# Mutating a nanobody against a Methylobacterium DUF6894 protein

The target was a DUF6894 domain-containing protein from Methylobacterium, possibly just one domain of it. Its site spanned strands, loops and a helical face, where hydrophobic side chains lay among several acidic ones.

Target sequence: MPRYYFHYQDHVTSLDEDGLELADQHAARVQAVVAAAEMLKDLGGTFWDSPNWRFWVTDESGAEVCALRIAPG

Starting nanobody (VHH): QVQLVESGGGLVQAGGSLRLSCAASGFTLSRSVARWYRQAPGKEREWVAAIDVSSGSTYYADSVKGRFTISRDNAKNTVYLQMNSLKPEDTAVYYCNVFRFRVGSPSGNYWGQGTQVTVSA

Folding the sequences together gives this model.
């Protein structure tokens, strides 16, 4: 199964070096939404301490599969 | 039991230096982002500095760039903030935050209780 890497950024860029094996790009996009929601849950109030968050997924070649931007309104 | 313990705060004259420590217990800092925030009386908490513990990459707010240095010692499971050329405007409670998030792994968002830094003119 292909491996996908789930990265996030606010003031800091945190790259995922471990990744997760998933069936295809569609599965990776579904997982990206779930993971972003889990990240927001774990951040809680800390979310407000940054101007915005970016969450994105790359494949084994480093190509971007999808990205989400999440920011205070 | 997961815990972050800050130390190193105190009273210092303007132009002086302090080194803050944030020691983690109950989990390893690896695969986490450590951050320092500060909050002065009557102001909102503001981000000061961050380090990606895995890569060692460091990031700073403009107001402290060139004066403060964030670092880590993985063997001691500790993050540091070296504060030089301190100004009265740096007076605040300083908080350590560690955020660990990786898809497929346990996550956590941990805060210390804060350490007071007071810079007198």
């Amino acid at each position: 199964m292909p491996r996908y890497y789930f990265h996030y950024q606010d003031h800091v860029t945190s790259l995922d070096e471990d990744g997760l094996e998933l069936a295809d790009q569609h599965a990776a996009r579904v997982q990206a939404v779930v993971a972003a929601a889990e990240m927001l849950k774990d951040l809680g109030g800390t979310f407000w301490d940054s101007p915005n968050w970016r969450f994105w997924v790359t494949d084994e070649s480093g190509a971007e599969v999808c990205a989400l931007r999440i920011a205070p309104g | 039991q997961v815990q972050l313990v800050e130390s190193g705060g105190g009273l210092v004259q303007a132009g002086g230096s302090l080194r803050l420590s944030c020691a983690a217990s109950g989990f390893t800092l690896s695969r986490s982002v450590a951050r320092w925030y500060r909050q002065a009386p009557g102001k909102e908490r503001e981000w000061v500095a961050a380090i990606d513990v895995s890569s060692g990459s460091t990031y700073y707010a403009d107001s402290v760039k060139g004066r403060f240095t964030i670092s880590r010692d993985n063997a001691k499971n500790t993050v540091y903030l070296q504060m030089n050329s301190l100004k009265p405007e740096d007076t605040a409670v300083y908080y350590c935050n560690v955020f660990r998030f990786r898809v497929g792994s346990p996550s956590g968002n941990y805060w210390g209780q804060g350490t007071q830094v007071t810079v007198s003119a």

Every structure and outcome here was computed from a predicted interface, and none was measured. Numbering runs sequentially along each chain and follows no antibody scheme. Each variant was made from the best design at that point, the working design, and compared with it.

## The CDRs along the target's strands and loops

Introducing Y59W+V103L lowered predicted binding, so the starting nanobody remained the working design. In CDR2, Tyr59 had rested against target His11 and Val12, while tryptophan kept only Val12. In CDR3, Leu103 still met target Phe6 but exchanged Gln31 for Ala35, and binder Arg102 came off target Asp16. The larger side chains may have fitted less well, though their effects could not be separated.

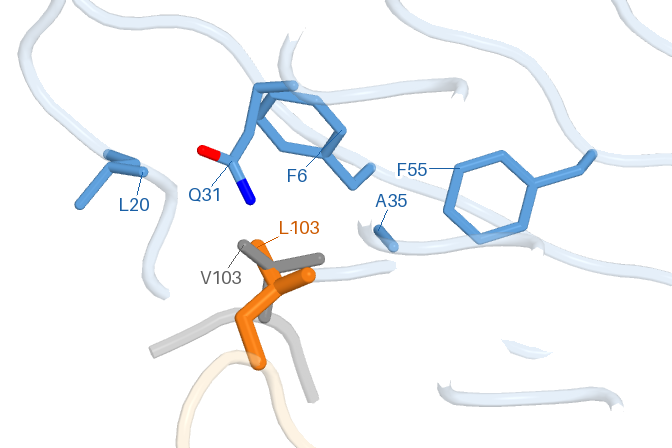
V103L, with the old side chain in gray, the new one in orange, and target residues including Phe6, Gln31 and Ala35 in blue. Each close-up shows one of several predicted models, with close polar atoms joined by dashes; the text counts only contacts that most of the models share.

The binder with V33F+R35H+G104T was predicted to outbind the starting nanobody and became the working design. In CDR1, Val33 had contacted target Tyr8 and Val12, whereas Phe33 covered Val12 and Ser14. His35 gave up the arginine's salt bridge to target Asp10 and only grazed Val12. In CDR3, Thr104 reached target Leu20, where glycine had made no lasting contact. The added packing plausibly outweighed the lost salt bridge, but the credit belonged to the set.

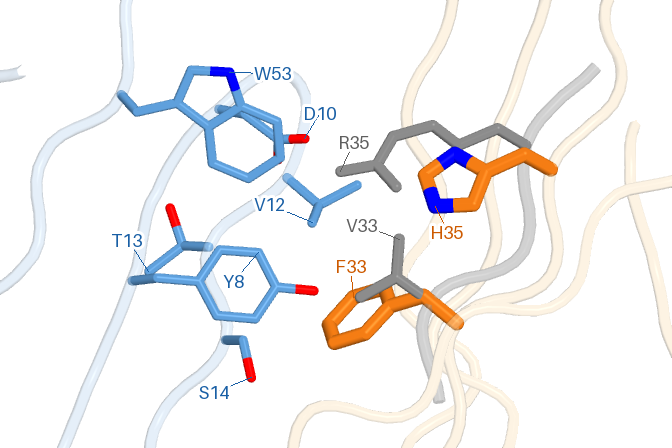
V33F+R35H near target Tyr8, Asp10, Val12 and Ser14.

## CDR3 on the helical face, and the contacts around target Val12

Bearing F99M+F101V, the binder was modelled to bind far less strongly. Both CDR3 phenylalanines had lain against target Tyr8 and Met39, with Phe99 also reaching Leu43 and Phe101 reaching Phe55. The variant could not be placed reliably on the target. A flexible methionine and a short valine probably could not fill this hydrophobic patch as the rings had.

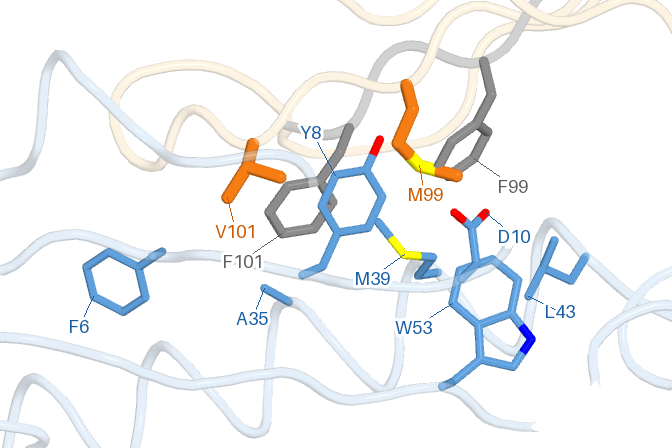
F99M+F101V among target Tyr8, Met39 and Leu43.

Judged against the working design, F33Y+S107D gave greatly diminished predicted binding. Tyr33 kept the phenylalanine's contacts with target Val12 and Ser14. In CDR3, Asp107 retained the backbone hydrogen bond to target Asp42 but brought its own negative charge close to that carboxylate. Repulsion was the likelier explanation, although the added hydroxyl at position 33 could also have cost something.

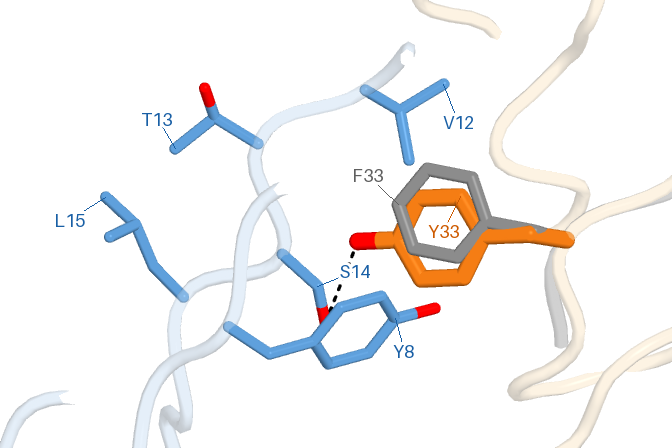
F33Y beside target Tyr8, Val12 and Ser14.

Introducing Y59H+P106K+S107G sharply lowered computed binding. His59 still met target Val12, and Lys106 in CDR3, like the proline, only brushed target Asp42 and formed no salt bridge. Gly107 kept the backbone hydrogen bond to Asp42 but lost the serine's packing. Removing a proline and adding a glycine next door may have made the loop too flexible.

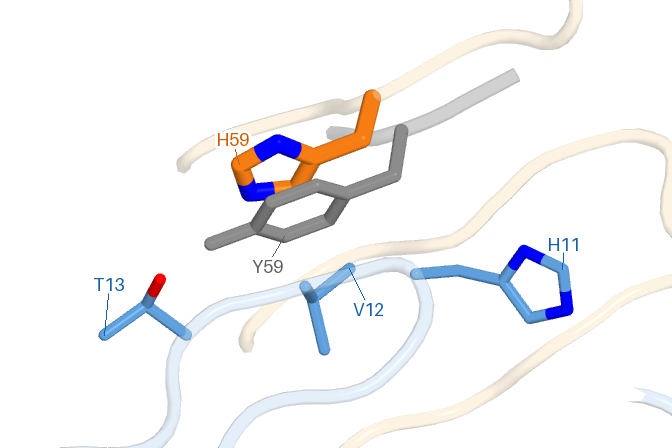
Y59H next to target His11, Val12 and Thr13.

The binder with F33G+F99Y fell far short of the working design in predicted binding. Gly33 lost the ring's hold on target Val12 and Ser14. Tyr99 stayed against target Tyr8 and Met39 but no longer reached Leu43, and binder Ser107 stopped packing against target Asp42. Stripping away the side chain at position 33 looked like the larger disruption.

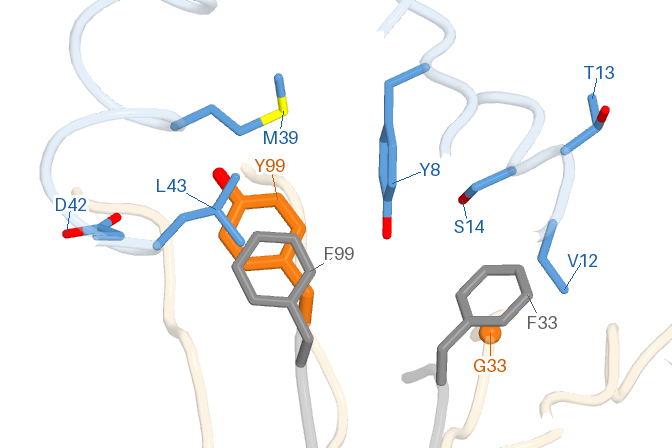
F33G+F99Y with target Tyr8, Val12, Ser14 and Met39.

Bearing F33L+Y59R+N109D, the binder was expected to bind much more weakly. Leu33 added target Tyr8 to Val12 and Ser14, and Arg59 stayed on Val12. In CDR3, Asn109 had hydrogen bonded to the backbone of target Asp42, while Asp109 instead lay against Leu43 and bonded to Thr46. An aspartate side chain cannot donate to a backbone carbonyl, which may have mattered. New polar contacts from binder Arg31 to target Asp16 and binder His35 to target Asp10 did not compensate.

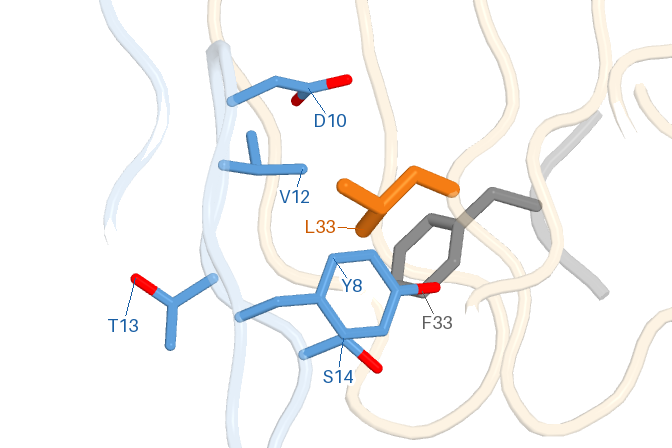
F33L near target Tyr8, Val12 and Ser14.

## CDR2 and the flanks of the hydrophobic patch

Compared with the working design, A50F+S107Y conferred far weaker predicted binding. Ala50 in CDR2 had only skimmed target Val12, and Ser107 had sat directly against target Asp42. The variant gave no trustworthy pose, so crowding by the new rings was only a guess.

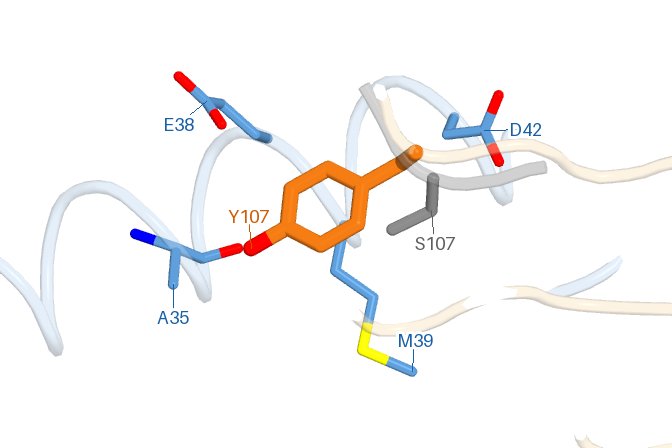
S107Y beside target Glu38, Met39 and Asp42.

Introducing A50E+Y59N+V103F greatly reduced modelled binding. Ala50 and Tyr59 had bordered target Val12, while Val103 had fitted against target Phe6 and Gln31, bonding to the latter through its backbone. No dependable complex emerged. Extra negative charge near an acidic target, a lost ring at 59 and added bulk at 103 were all possible causes.

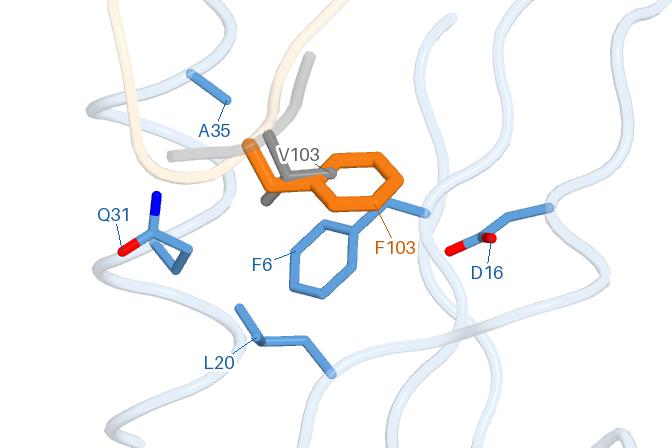
V103F among target Phe6, Leu20, Gln31 and Ala35.

The binder with F101D+N109Y was predicted to underperform the working design by a wide margin. Phe101 had occupied the patch formed by target Tyr8, Met39 and Phe55, and Asn109 had bonded to the target backbone at Asp42. The new pose was too uncertain to read. Burying a carboxylate among hydrophobic residues is usually costly, and tyrosine was unlikely to reproduce the small amide's geometry.

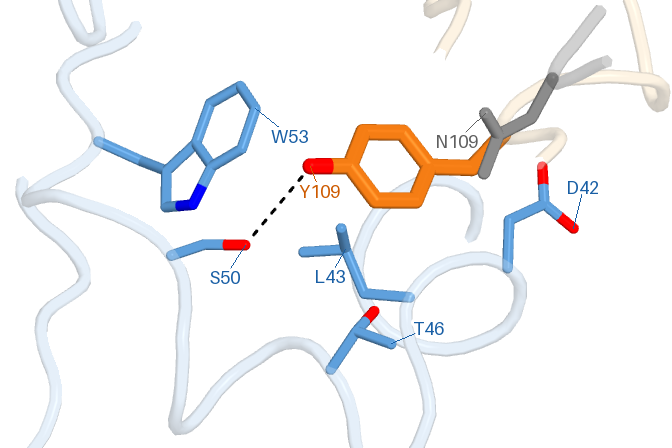
N109Y near target Asp42, Leu43 and Thr46.

Bearing F33L+Y59K+S107P, the binder bound far less strongly in the prediction. Leu33 added contacts with target Tyr8 and Asp10, and binder His35 also engaged Asp10, but Lys59 scarcely reached the Val12 that tyrosine had covered. Pro107 leaned on target Glu38 and Asp42 and, having no amide hydrogen, lost the backbone bond to Asp42. Binder Asn109 lost its bond there too, suggesting that extra packing was a poor exchange for hydrogen bonds at this spot.

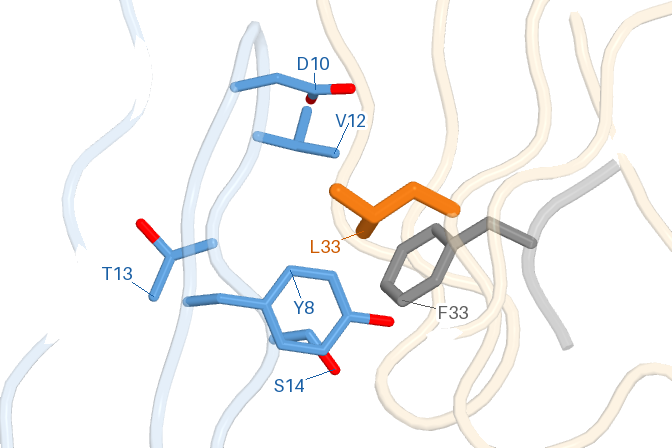
F33L with target Tyr8, Asp10, Val12 and Ser14.

## CDR1 and the centre of CDR3

Judged against the working design, R31N+F101L gave much poorer computed binding. In CDR1, Arg31 had formed a salt bridge with target Asp18, while asparagine found no stable partner. Leu101 met the same target residues as phenylalanine, namely Tyr8, Met39 and Phe55, though perhaps less snugly. Either change could have been responsible, and new hydrogen bonds from binder Arg100 to target Ser14 and Leu15 did not offset the loss.

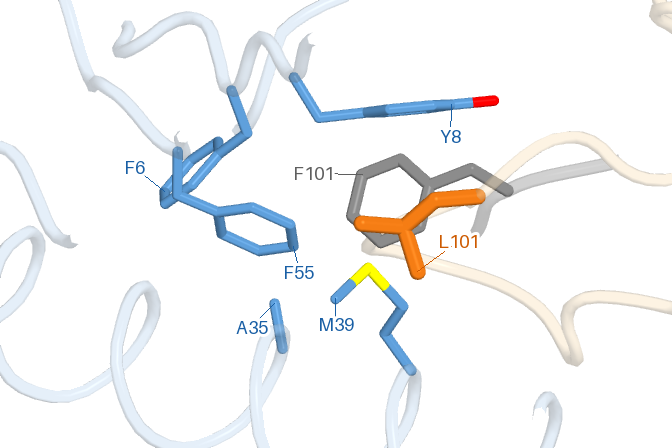
F101L among target Tyr8, Met39 and Phe55.

Introducing A50Y+F99W+S107H cut predicted binding steeply. Ala50 had been near target Val12, Phe99 against target Tyr8, Met39 and Leu43, and Ser107 against target Asp42. Every replacement was larger, so overfilling was plausible, but there was no reliable pose to confirm it.

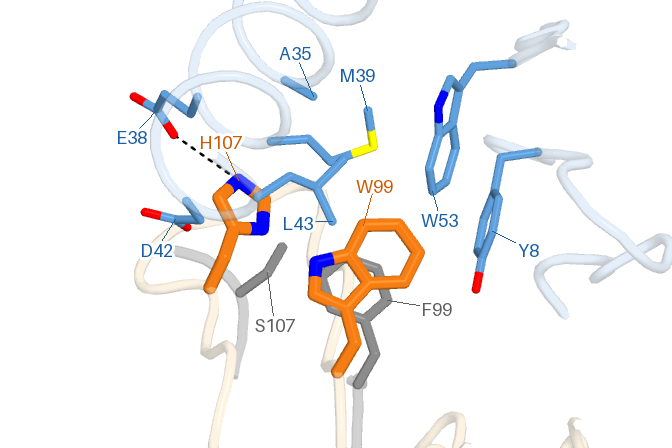
F99W+S107H near target Tyr8, Met39, Asp42 and Leu43.

The binder with R31Q+A50N trailed far behind the working design in modelled binding. Glutamine removed the charge that Arg31 had paired with target Asp18, and asparagine put a larger, polar group where Ala50 had approached target Val12. The new contacts could not be established. Together with the earlier R31N variant, this suggested that the arginine mattered, although it had not been changed alone.

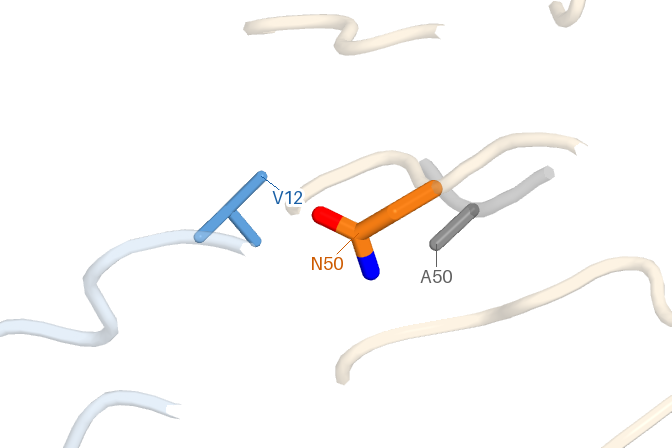
A50N beside target Val12.

Bearing F99Y+S107N, the binder was predicted to bind more strongly, and both mutations entered the working design. Tyr99 kept target Met39, gave up Tyr8 and Leu43, and now packed against and hydrogen bonded to Asp42. Asn107 also hydrogen bonded to Asp42, replacing the serine's backbone bond and packing. In the framework, Tyr37 moved from target Asp49 to Thr46, Arg45 lost its salt bridge to Asp49, and Trp47 gained a backbone bond to that aspartate.

Neutral donors seemed to suit the target's Asp42 carboxylate. Since F99Y had fared badly alongside F33G, that earlier loss probably reflected the missing Phe33 ring, or else tyrosine needed Asn107 as a partner.

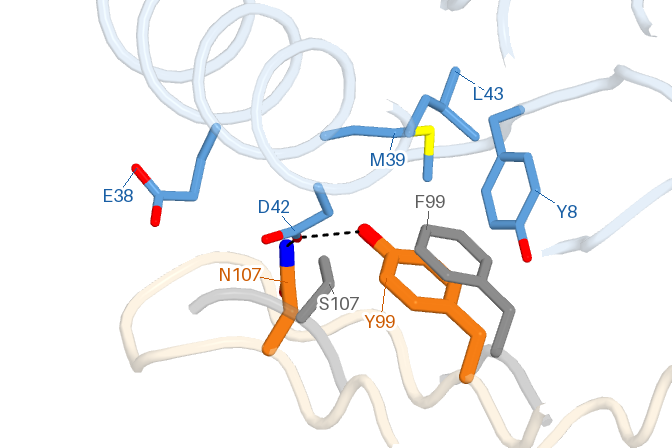
F99Y+S107N with target Glu38, Met39 and Asp42.

Relative to the working design, L29S improved predicted binding and was carried forward. Neither leucine nor serine at this CDR1 position made a lasting target contact. Nearby, however, binder Arg31 gained hydrogen bonds to the backbone of target Phe6 and Ser14 and to the Ser14 side chain, while binder Phe101 lost a contact with Phe6. As the sole mutation, L29S earned the credit, presumably acting indirectly by letting CDR1 settle differently.

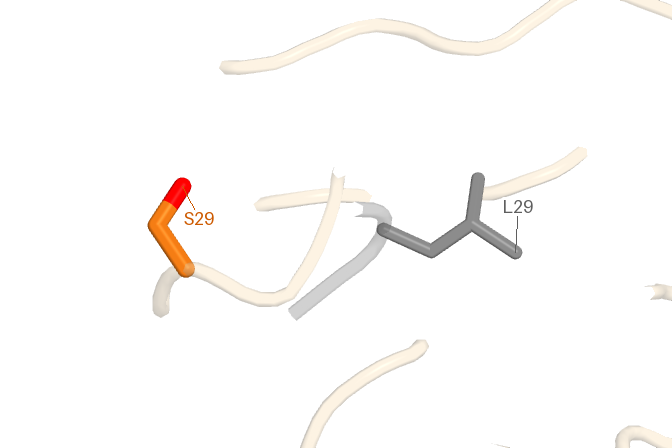
L29S, with the old binder laid onto the new pose and no target residue close enough to be drawn.

Introducing R31F+Y59S+Y99W greatly lowered predicted binding. Phe31 lost the arginine's hydrogen bonds and its salt bridge, by then made with target Asp16. Ser59 traded packing against target Val12 for a bond to the His11 backbone. Trp99 met target Met39, Leu43 and Trp53 but lost the bond to Asp42, as did binder Asn107. The pose shifted as well, and the added hydrophobic contact apparently could not replace the polar anchors.

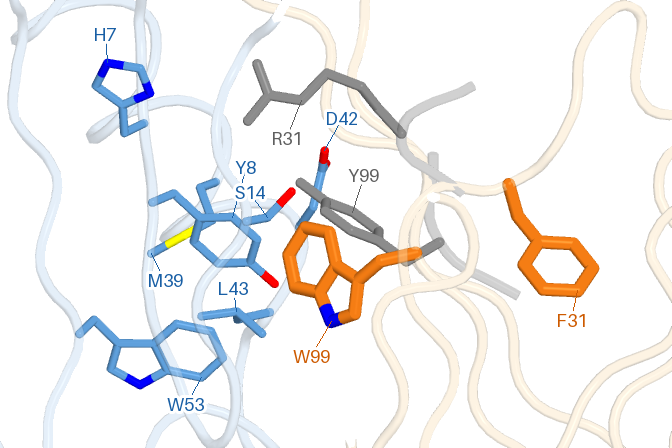
R31F+Y99W near target Ser14, Met39, Asp42 and Trp53.

## The whole interface

The best design carried L29S+V33F+R35H+F99Y+G104T+S107N. Its complex was modelled with confidence, and its predicted binding was far better than that of the starting nanobody.

Final sequence: QVQLVESGGGLVQAGGSLRLSCAASGFTSSRSFAHWYRQAPGKEREWVAAIDVSSGSTYYADSVKGRFTISRDNAKNTVYLQMNSLKPEDTAVYYCNVYRFRVTSPNGNYWGQGTQVTVSA

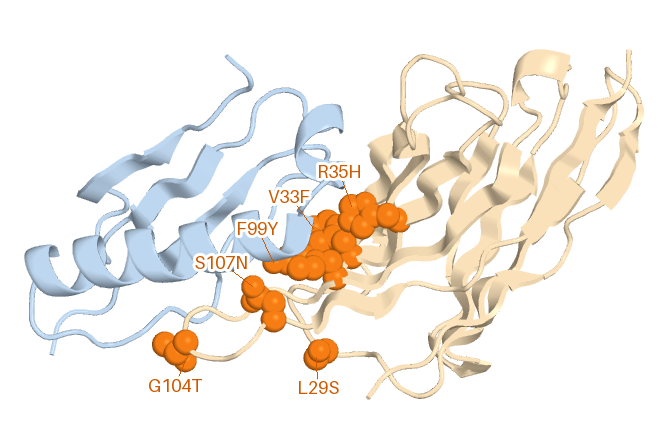
The final complex, with the target in pale blue, the binder in pale orange and the side chains that differ from the start as orange spheres.

Most mutations came in groups, so the preferences at single positions remained inferences. The predictions favored a hydrophobic CDR3 centre, with Phe101 against target Tyr8, Met39 and Phe55, a compact Val103 by target Phe6, and Thr104 reaching target Leu20. Around target Asp42 they favored neutral hydrogen bond donors, supplied by binder Tyr99, Asn107 and Asn109. Along the strands and loops, they favored Arg31 near the target's aspartates, helped by serine at 29, with Phe33 and Tyr59 against target Val12 and a small residue at 50.

The predictions disfavored variants that put acidic side chains at binder positions 50, 101, 107 or 109, replaced Arg31, or shrank the rings at 33 and 101. Those with tryptophan at 99, or with glycine, proline or an aromatic ring at 107, also fared poorly.